One tyrosine stood out on the target, a DUF4375 domain-containing protein from Bacillaceae: both the first and third helices of the starting 65-residue minibinder leaned on it. Every structure and binding outcome described here was computed rather than measured.

Target sequence: MENKYGKKVTPVHKFMRYFIDHNKNIPLQKLIDKKYDHSLFRPLLAETEDYVLQHISYIHAGSFVTYLIDTYGLDKFEQLYNKSEPENRLTEIYGMTTVELENEWIQYIKKNITFTSDDRLELDSFYIINSEIDSIDPEIFEKE

Starting binder: MKKWEKKVFKFLREKGISPDNIFTKEEIKELQEIVEEGEKEEDDDDILAKFLLAFAEPKLLASIK

Here is the predicted structure of the unmutated complex.
Amino acid sequence: MENKYGKKVTPVHKFMRYFIDHNKNIPLQKLIDKKYDHSLFRPLLAETEDYVLQHISYIHAGSFVTYLIDTYGLDKFEQLYNKSEPENRLTEIYGMTTVELENEWIQYIKKNITFTSDDRLELDSFYIINSEIDSIDPEIFEKE
Amino acid sequence: MKKWEKKVFKFLREKGISPDNIFTKEEIKELQEIVEEGEKEEDDDDILAKFLLAFAEPKLLASIK
């Protein structure tokens, strides 16, 4: 059994590595902020870039959750779901600010995720040729 | 904690990590049913529920190709 003995969360972290390398990583603070919930996770889907933004937003969330579970354990991650206030819960549970957690997550991806030229060609084909990742409002990717 | 969230955590403790790793077809179907239950109960104000869905939703993670 590979999944709980190895770190085989390769598709989600590979996509995240691609986003980081292309400056298309969404700040963690925006991912957890209600202000951005509709634009990131529940868009009206009126435009093609709405689908792309929703897609990458879910990948970001999946990669971050996978990182927390792999690094700090499932039991600690589950504690987030027993608290009432999301932003305070991350700091309270993990003892780090949102920015500190984000920096650790991003550095983990950069340092540990192998990314071949074949991987890059495949994701370029998907996100540059077949989807409109470059049409997403660049302000989405700016830190607050 | 919501009922479907408890089911996801139980699934993860029993079966292991992300569905993108190594789940049997039966395990993937089980997780999909739990996720579909969670999608029906999703609250606009529940950011952490969305994060759990993003981790547990094999369709979103597997549909890149």

That tyrosine, Tyr81, bordered a largely hydrophobic target surface flanked by charged residues such as Asp37, Arg42 and Glu78. Each trial mutated the parent, meaning the best binder so far, and its mutations were carried forward only if predicted binding improved.

## Trial 1: Ser18 and Ile47

S18M changed a loop residue with no lasting contact, and I47V shortened a helix 3 side chain lying against target Ile32, Lys34 and Asp37. The pair left the binder's predicted hold far looser than the parent's. No reliable bound arrangement emerged. Valine may have underfilled the site, though neither mutation was tested alone.

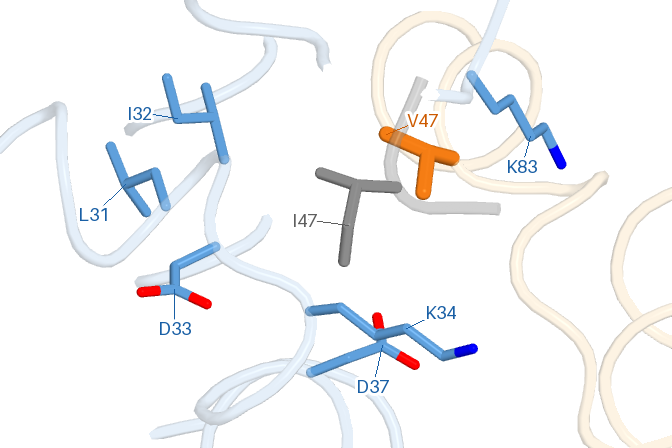
I47V, with the old side chain in gray, the new in orange, and target residues including Ile32, Lys34 and Asp37 in blue. The close-ups each come from a single predicted structure, whose polar contacts are dashed; some don't hold up in repeat predictions, and the text doesn't count them.

## Trial 2: Asp45

D45F replaced a loop aspartate that grazed target Lys34. When it was introduced, predicted binding weakened. Phe45 met target Arg42 and the binder shifted, gaining some contacts but losing Glu42's salt bridge to that arginine and packing against target Ile32 and Leu80. In this parent, the losses apparently outweighed the gains.

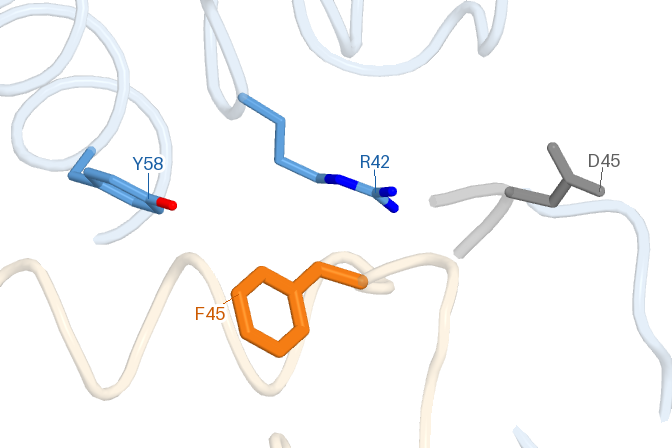
D45F near target Arg42 and Tyr58, with the old binder overlaid on the new pose.

## Trial 3: Ile22 and Leu61

I22F enlarged a loop residue touching target Met1 and Glu2, while L61I reshaped a helix 3 contact with target Val12. Applied to the parent, they disfavored modelled binding. Phe22 reached target Pro11 instead, Ile61 found no regular partner, and binder Ile64 left target His55. Thinner packing may explain the decline.

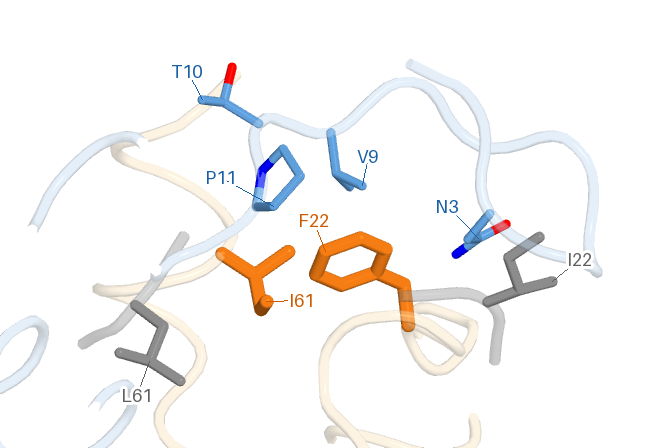
I22F and L61I with target Asn3, Val9 and Pro11, the old binder overlaid on the new pose.

## Trial 4: Arg13 and Leu52

R13L removed a helix 1 arginine that touched target Leu74 and formed a salt bridge with Glu78. L52A trimmed a helix 3 residue that met target Tyr81 through packing and a backbone hydrogen bond. Together they were predicted to weaken binding greatly. The binder could not be placed reliably, perhaps because two helices lost support at once.

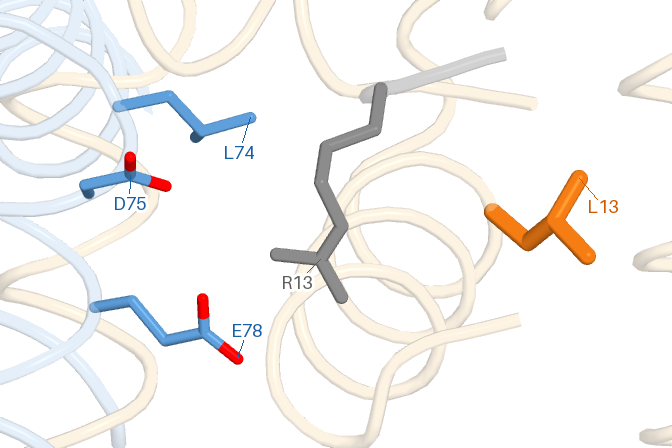
R13L near target Leu74 and Glu78, overlaid on the parent's pose.

## Trial 5: Met1, Lys15, Asp44 and Phe51

F51Y added a hydroxyl to a helix 3 ring seated among target Leu31, Ile32, Phe41, Ala61, Phe64 and Val65. M1R altered a contact with target Glu78 and Tyr81, D44E lengthened a salt-bridge partner of target Arg42, and K15E changed an unengaged residue. The set left the computed hold much looser, with no convincing complex. Burying a hydroxyl among nonpolar groups is costly, making F51Y one plausible cause.

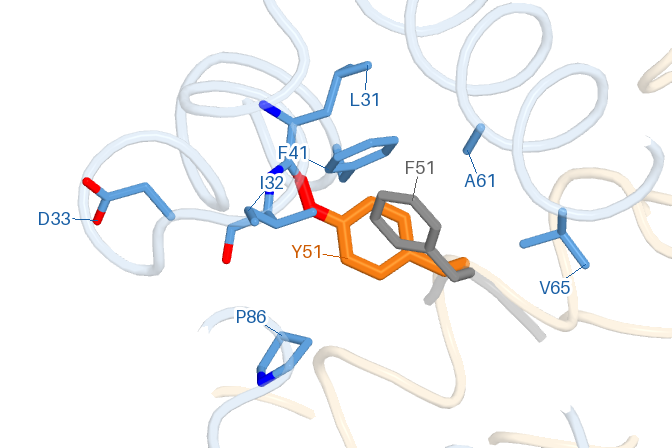
F51Y among target Leu31, Ile32, Phe41, Ala61 and Val65.

## Trial 6: Met1, Ile17, Ile47 and Leu60

I47Y enlarged the residue beside target Ile32, Lys34 and Asp37, and L60P replaced a contact with target Tyr58. I17F changed a loop residue brushing target Asp70, and M1R recurred beside target Glu78 and Tyr81. With these introduced, predicted binding fell sharply, and the binder's placement became uncertain. Proline may have disrupted helix 3, or tyrosine crowded its neighbors.

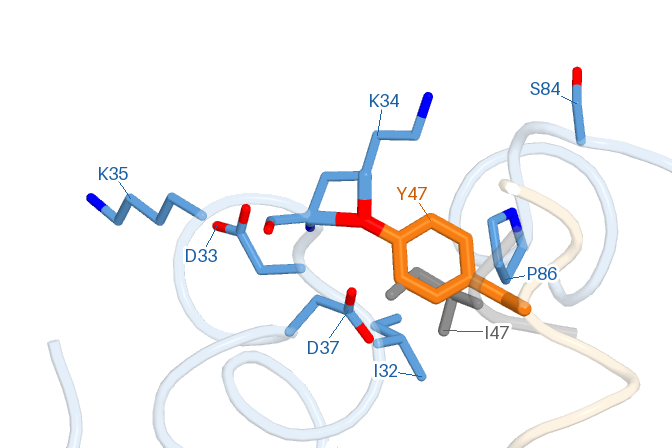
I47Y near target Ile32, Lys34, Asp37 and Pro86.

## Trial 7: Leu48 and Lys65

L48R put a charge where helix 3 met target Leu80, Tyr81 and Arg89, while K65F removed the terminal salt bridge to target Glu122. The combination disfavored computed binding. Arg48 hydrogen-bonded to the backbone of target Tyr81 and touched Pro86, but lost Leu80 and Arg89. Phe65 nestled among target Phe15, His55, Ile59, Phe126 and Tyr127, which apparently could not repay the lost leucine packing and salt bridge.

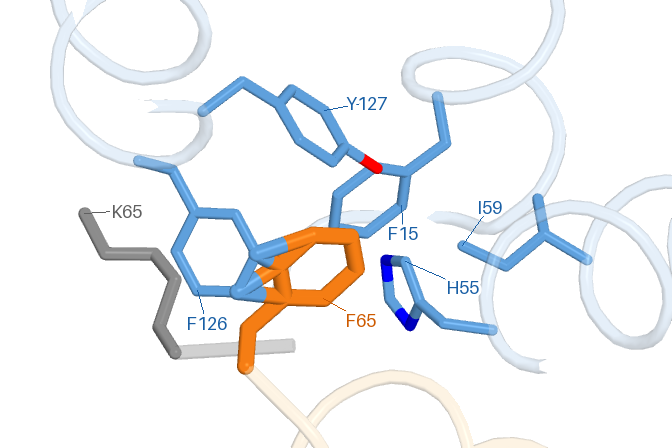
K65F among target Phe15, His55, Ile59, Phe126 and Tyr127, with the old binder overlaid on the new pose.

## Trial 8: Phe9, Ile22, Phe51 and Lys65

F9L removed a helix 1 ring lying against target Leu74, Phe77, Glu78 and Tyr81, and F51L removed the ring in the hydrophobic pocket. I22V and K65V altered contacts with the target's N-terminus and Glu122, respectively. The set was predicted to weaken binding severely. No dependable pose remained, possibly because leucine could not fill the space either ring had occupied.

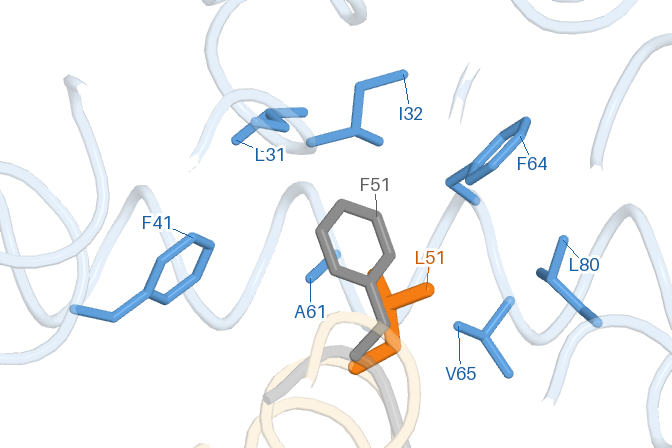
F51L among target Leu31, Ile32, Phe41, Phe64 and Val65.

## Trial 9: Asn21

N21F replaced a loop asparagine that only skimmed target Asn3 and Val9. This single mutation left the predicted hold far looser, without a well-defined complex. Such faint contacts did not explain the loss, although asparagine may have helped shape the binder's loop.

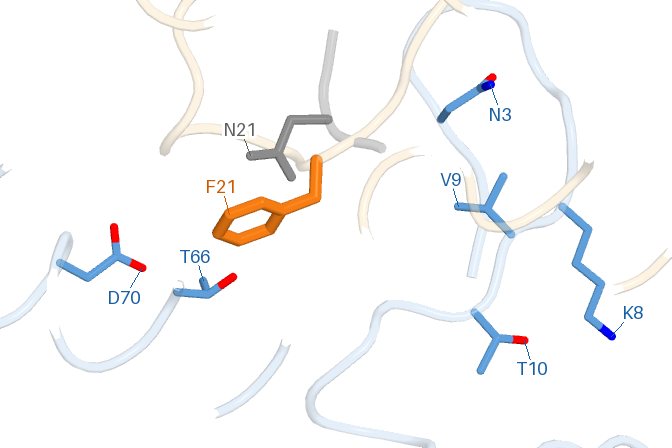
N21F near target Asn3, Val9, Thr66 and Asp70.

## Trial 10: Arg13 and Asp45

R13F replaced the arginine contacting target Leu74 and Glu78, and D45E lengthened the aspartate near target Lys34. When both were introduced, modelled binding weakened greatly and no trustworthy pose was found. As with R13L, losing the charge opposite target Glu78 was a reasonable but unisolated suspect.

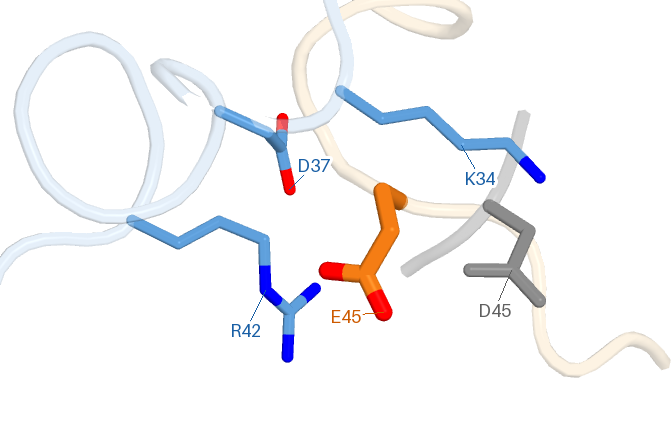
D45E near target Lys34, Asp37 and Arg42, overlaid on the parent's pose.

## Trial 11: Arg13, Asp44, Ala49 and Leu52

R13Q and D44N neutralized the salt-bridge partners of target Glu78 and Arg42. A49S and L52Q made two neighbors of target Tyr81 polar, the first a glancing contact and the second a close one. Applied together, they strongly disfavored predicted binding. The binder had no clear placement, plausibly because charge pairing and hydrophobic packing both suffered.

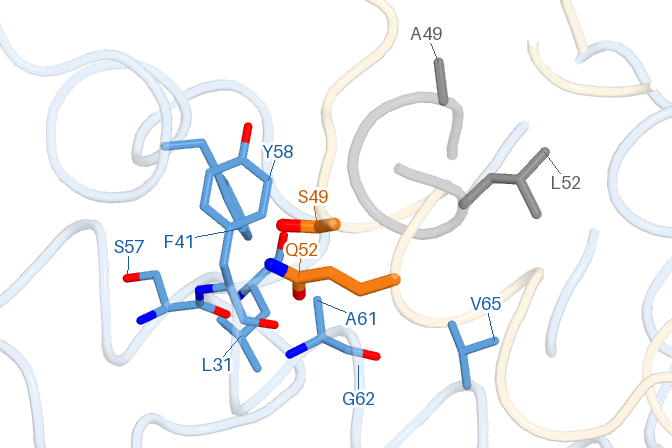
L52Q and A49S overlaid on the parent's pose, with target Phe41, Tyr58, Ala61 and Val65.

## Trial 12: Asp43, Lys50, Leu53 and Ser63

K50H replaced a helix 3 lysine that formed a salt bridge with target Asp37 and lay against Phe41 and Arg42. D43E, L53Y and S63N changed residues without persistent contacts. The mutations were predicted to strengthen binding, and all entered the parent.

His50 hydrogen-bonded to target Asp37, Arg42 and Tyr58, and binder Tyr53 rested against that same tyrosine. Binder Glu43 formed a salt bridge with target Arg42 as binder Glu42 lost its own, and binder Asp46 paired with target Arg89. Asn63 stayed unengaged. A better match to this polar and aromatic patch probably helped, but no single mutation could be credited.

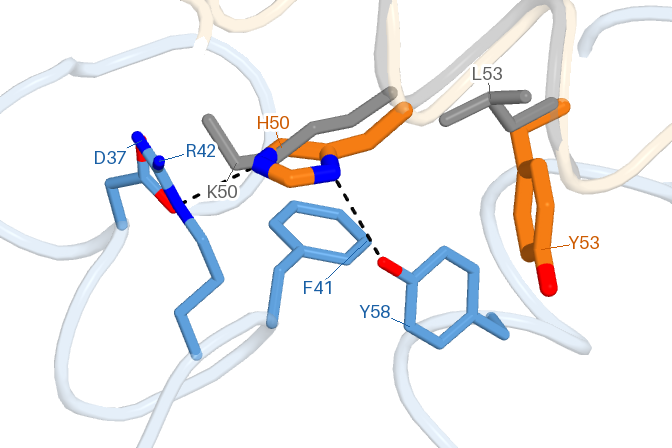
K50H and L53Y beside target Asp37, Phe41, Arg42 and Tyr58.

## Trial 13: Pro58

P58F replaced a helix 3 proline that made no sustained contact. It left the modelled hold tighter and was kept. The binder shifted, with Phe58 settling against target Val12, Tyr58, Ile59 and Gly62, while the salt bridge to target Arg89 was lost. The ring probably buried additional hydrophobic surface, and removing proline may also have steadied the helix.

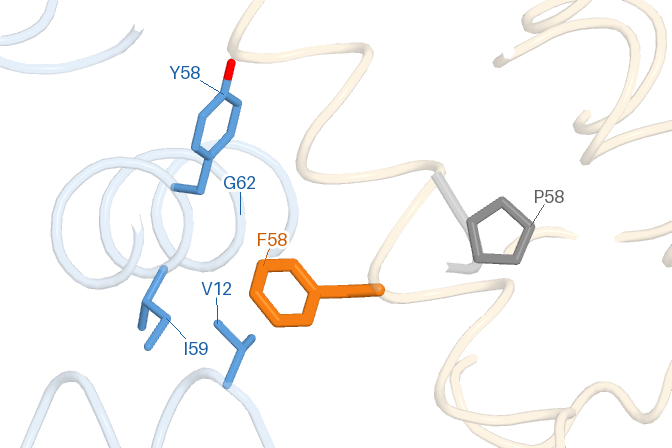
P58F among target Val12, Tyr58, Ile59 and Gly62, with the old binder overlaid on the new pose.

## Trial 14: Phe9 and His50

F9Y added a hydroxyl beside target Leu74, Phe77, Glu78 and Tyr81, while H50F replaced the histidine now hydrogen-bonded to target Asp37 and Tyr58. With both introduced, predicted binding dropped steeply, and no credible complex formed. Phenylalanine's ring could not supply those hydrogen bonds, and the new hydroxyl may have fitted poorly. Either could have been responsible.

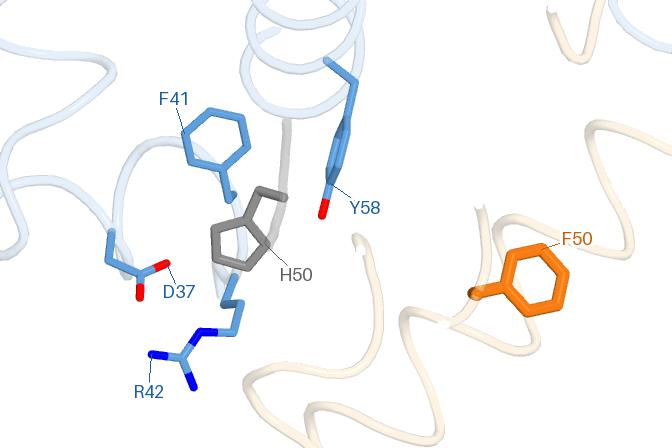
H50F near target Asp37, Phe41, Arg42 and Tyr58, overlaid on the parent's pose.

## Trial 15: Met1 and Tyr53

M1I changed the residue touching target Glu78 and Tyr81, and Y53F removed the hydroxyl from the ring against target Tyr58. Applied to the parent, they disfavored computed binding. Ile1 retained only target Tyr81, while Phe53 kept its partner. Methionine's reach or tyrosine's hydroxyl may have mattered, but the contacts did not settle which.

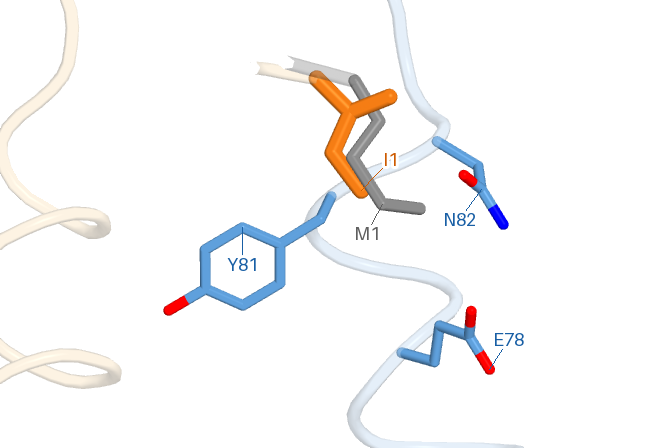
M1I near target Glu78, Tyr81 and Asn82.

## Trial 16: Asp45 and Lys65

D45F returned, replacing an aspartate that now rested on target Lys34, alongside K65Q at a terminus that was no longer engaged. The pair was predicted to strengthen binding and was carried forward. Phe45 only brushed target Asp37, Arg42 and Tyr58, and Gln65 grazed target Lys7, while binder Glu43 gained a backbone hydrogen bond to target Arg42. Since D45F alone had fared worse earlier, the changed surroundings or K65Q presumably made the difference.

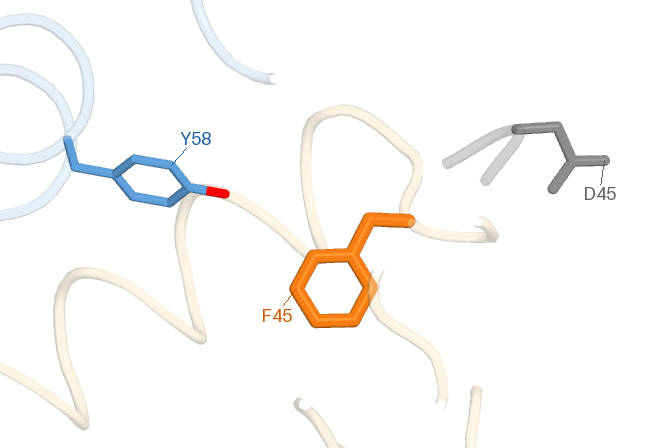
D45F near target Tyr58, with the old binder overlaid on the new pose.

## Trial 17: Leu61 and Gln65

L61E and Q65D placed acids at positions that, respectively, touched target Met1 and skimmed target Lys7. They left the predicted hold about as it was, so the parent stayed. Glu61 had no consistent partner, and Asp65 still skimmed the lysine. These positions apparently contributed little in this parent.

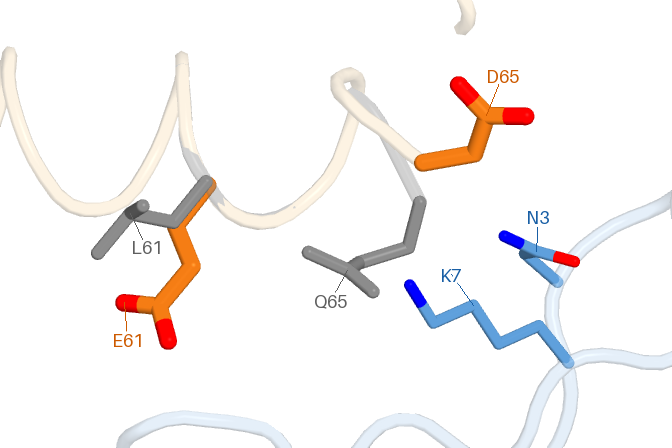
Q65D and L61E with target Asn3 and Lys7, the old binder overlaid on the new pose.

## Trial 18: Phe51 and Tyr53

F51L again replaced the ring in the hydrophobic pocket, this time with Y53F beside target Tyr58. When they were introduced, modelled binding weakened greatly. Phe53 kept its contact, but Leu51 reached only target Ala61 and Val65, losing Leu31, Ile32, Phe41 and Phe64. An underfilled pocket was the likeliest cause, although Y53F may have contributed.

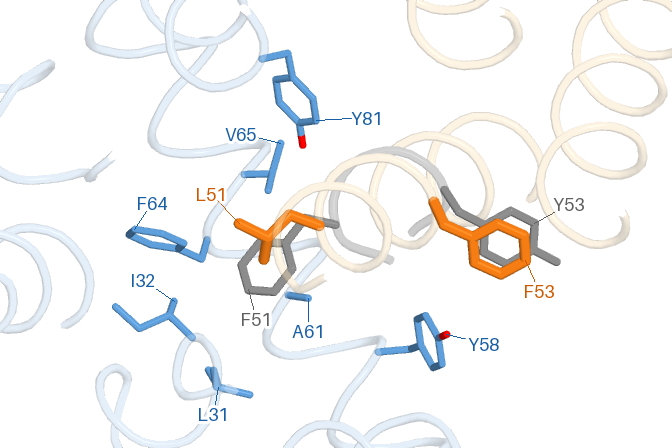
F51L and Y53F with target Leu31, Ile32, Tyr58, Ala61, Phe64 and Val65.

## Trial 19: Ile17 and Glu42

I17V shortened a loop residue now lying against target Ile69 and Leu74, and E42F replaced a helix 2 glutamate in faint contact with target Arg42 and Gln54. Applied to the parent, they favored predicted binding and were kept. Val17 retained both partners and Phe42 lay against target Arg42, although binder Phe58 lost contact with target Tyr58. Aromatic rings can pair favorably with arginine, which may explain the gain, but the mutations were not separated.

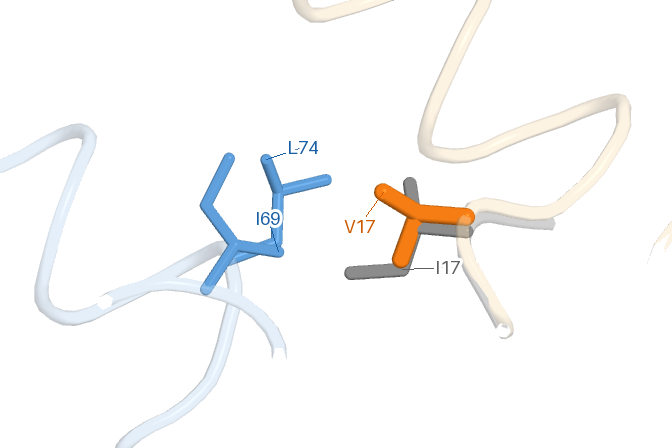
I17V beside target Ile69 and Leu74.

## What the predictions favored

The best design came from trial 19 and was predicted to bind far better than the start, with a confidently modelled interface. It carried I17V, E42F, D43E, D45F, K50H, L53Y, P58F, S63N and K65Q.

Final binder: MKKWEKKVFKFLREKGVSPDNIFTKEEIKELQEIVEEGEKEFEDFDILAHFLYAFAEFKLLANIQ

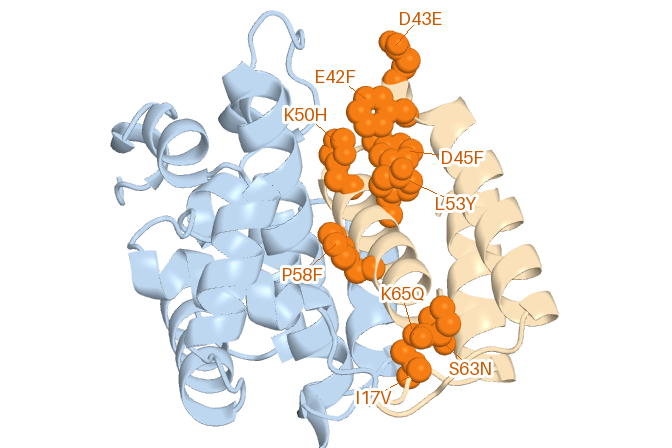
The final complex, with the target in pale blue, the binder in pale orange and side chains that differ from the start as orange spheres.

The predictions favored a hydrophobic face on binder helix 3. Phe51 filled the pocket around target Leu31, Phe41 and Phe64, supported by binder Ile47, Leu48, Leu52 and Phe55. Binder Phe58, the only gain traced to a single mutation, extended that face to target Val12 and Ile59. On helix 1, the favored designs kept Phe9 against target Tyr81 and a positive Arg13 opposite target Glu78.

Around target Asp37, Arg42 and Tyr58, the predictions favored hydrogen bonding combined with aromatic packing, supplied by binder His50, Glu43, Tyr53 and Phe42. These arrived in groups, so their individual worth remained uncertain.

The changes to avoid, mostly inferred from combined mutations, were shrinking or hydroxylating the rings at binder positions 9 and 51, resizing Ile47, charging position 48, neutralizing Arg13, and stripping hydrogen-bonding groups from positions 50 and 53. Added hydrophobic bulk was not enough in itself: phenylalanine sharply weakened predicted binding at loop position 21, yet improved it at position 58, where the target offered a nonpolar surface to receive it.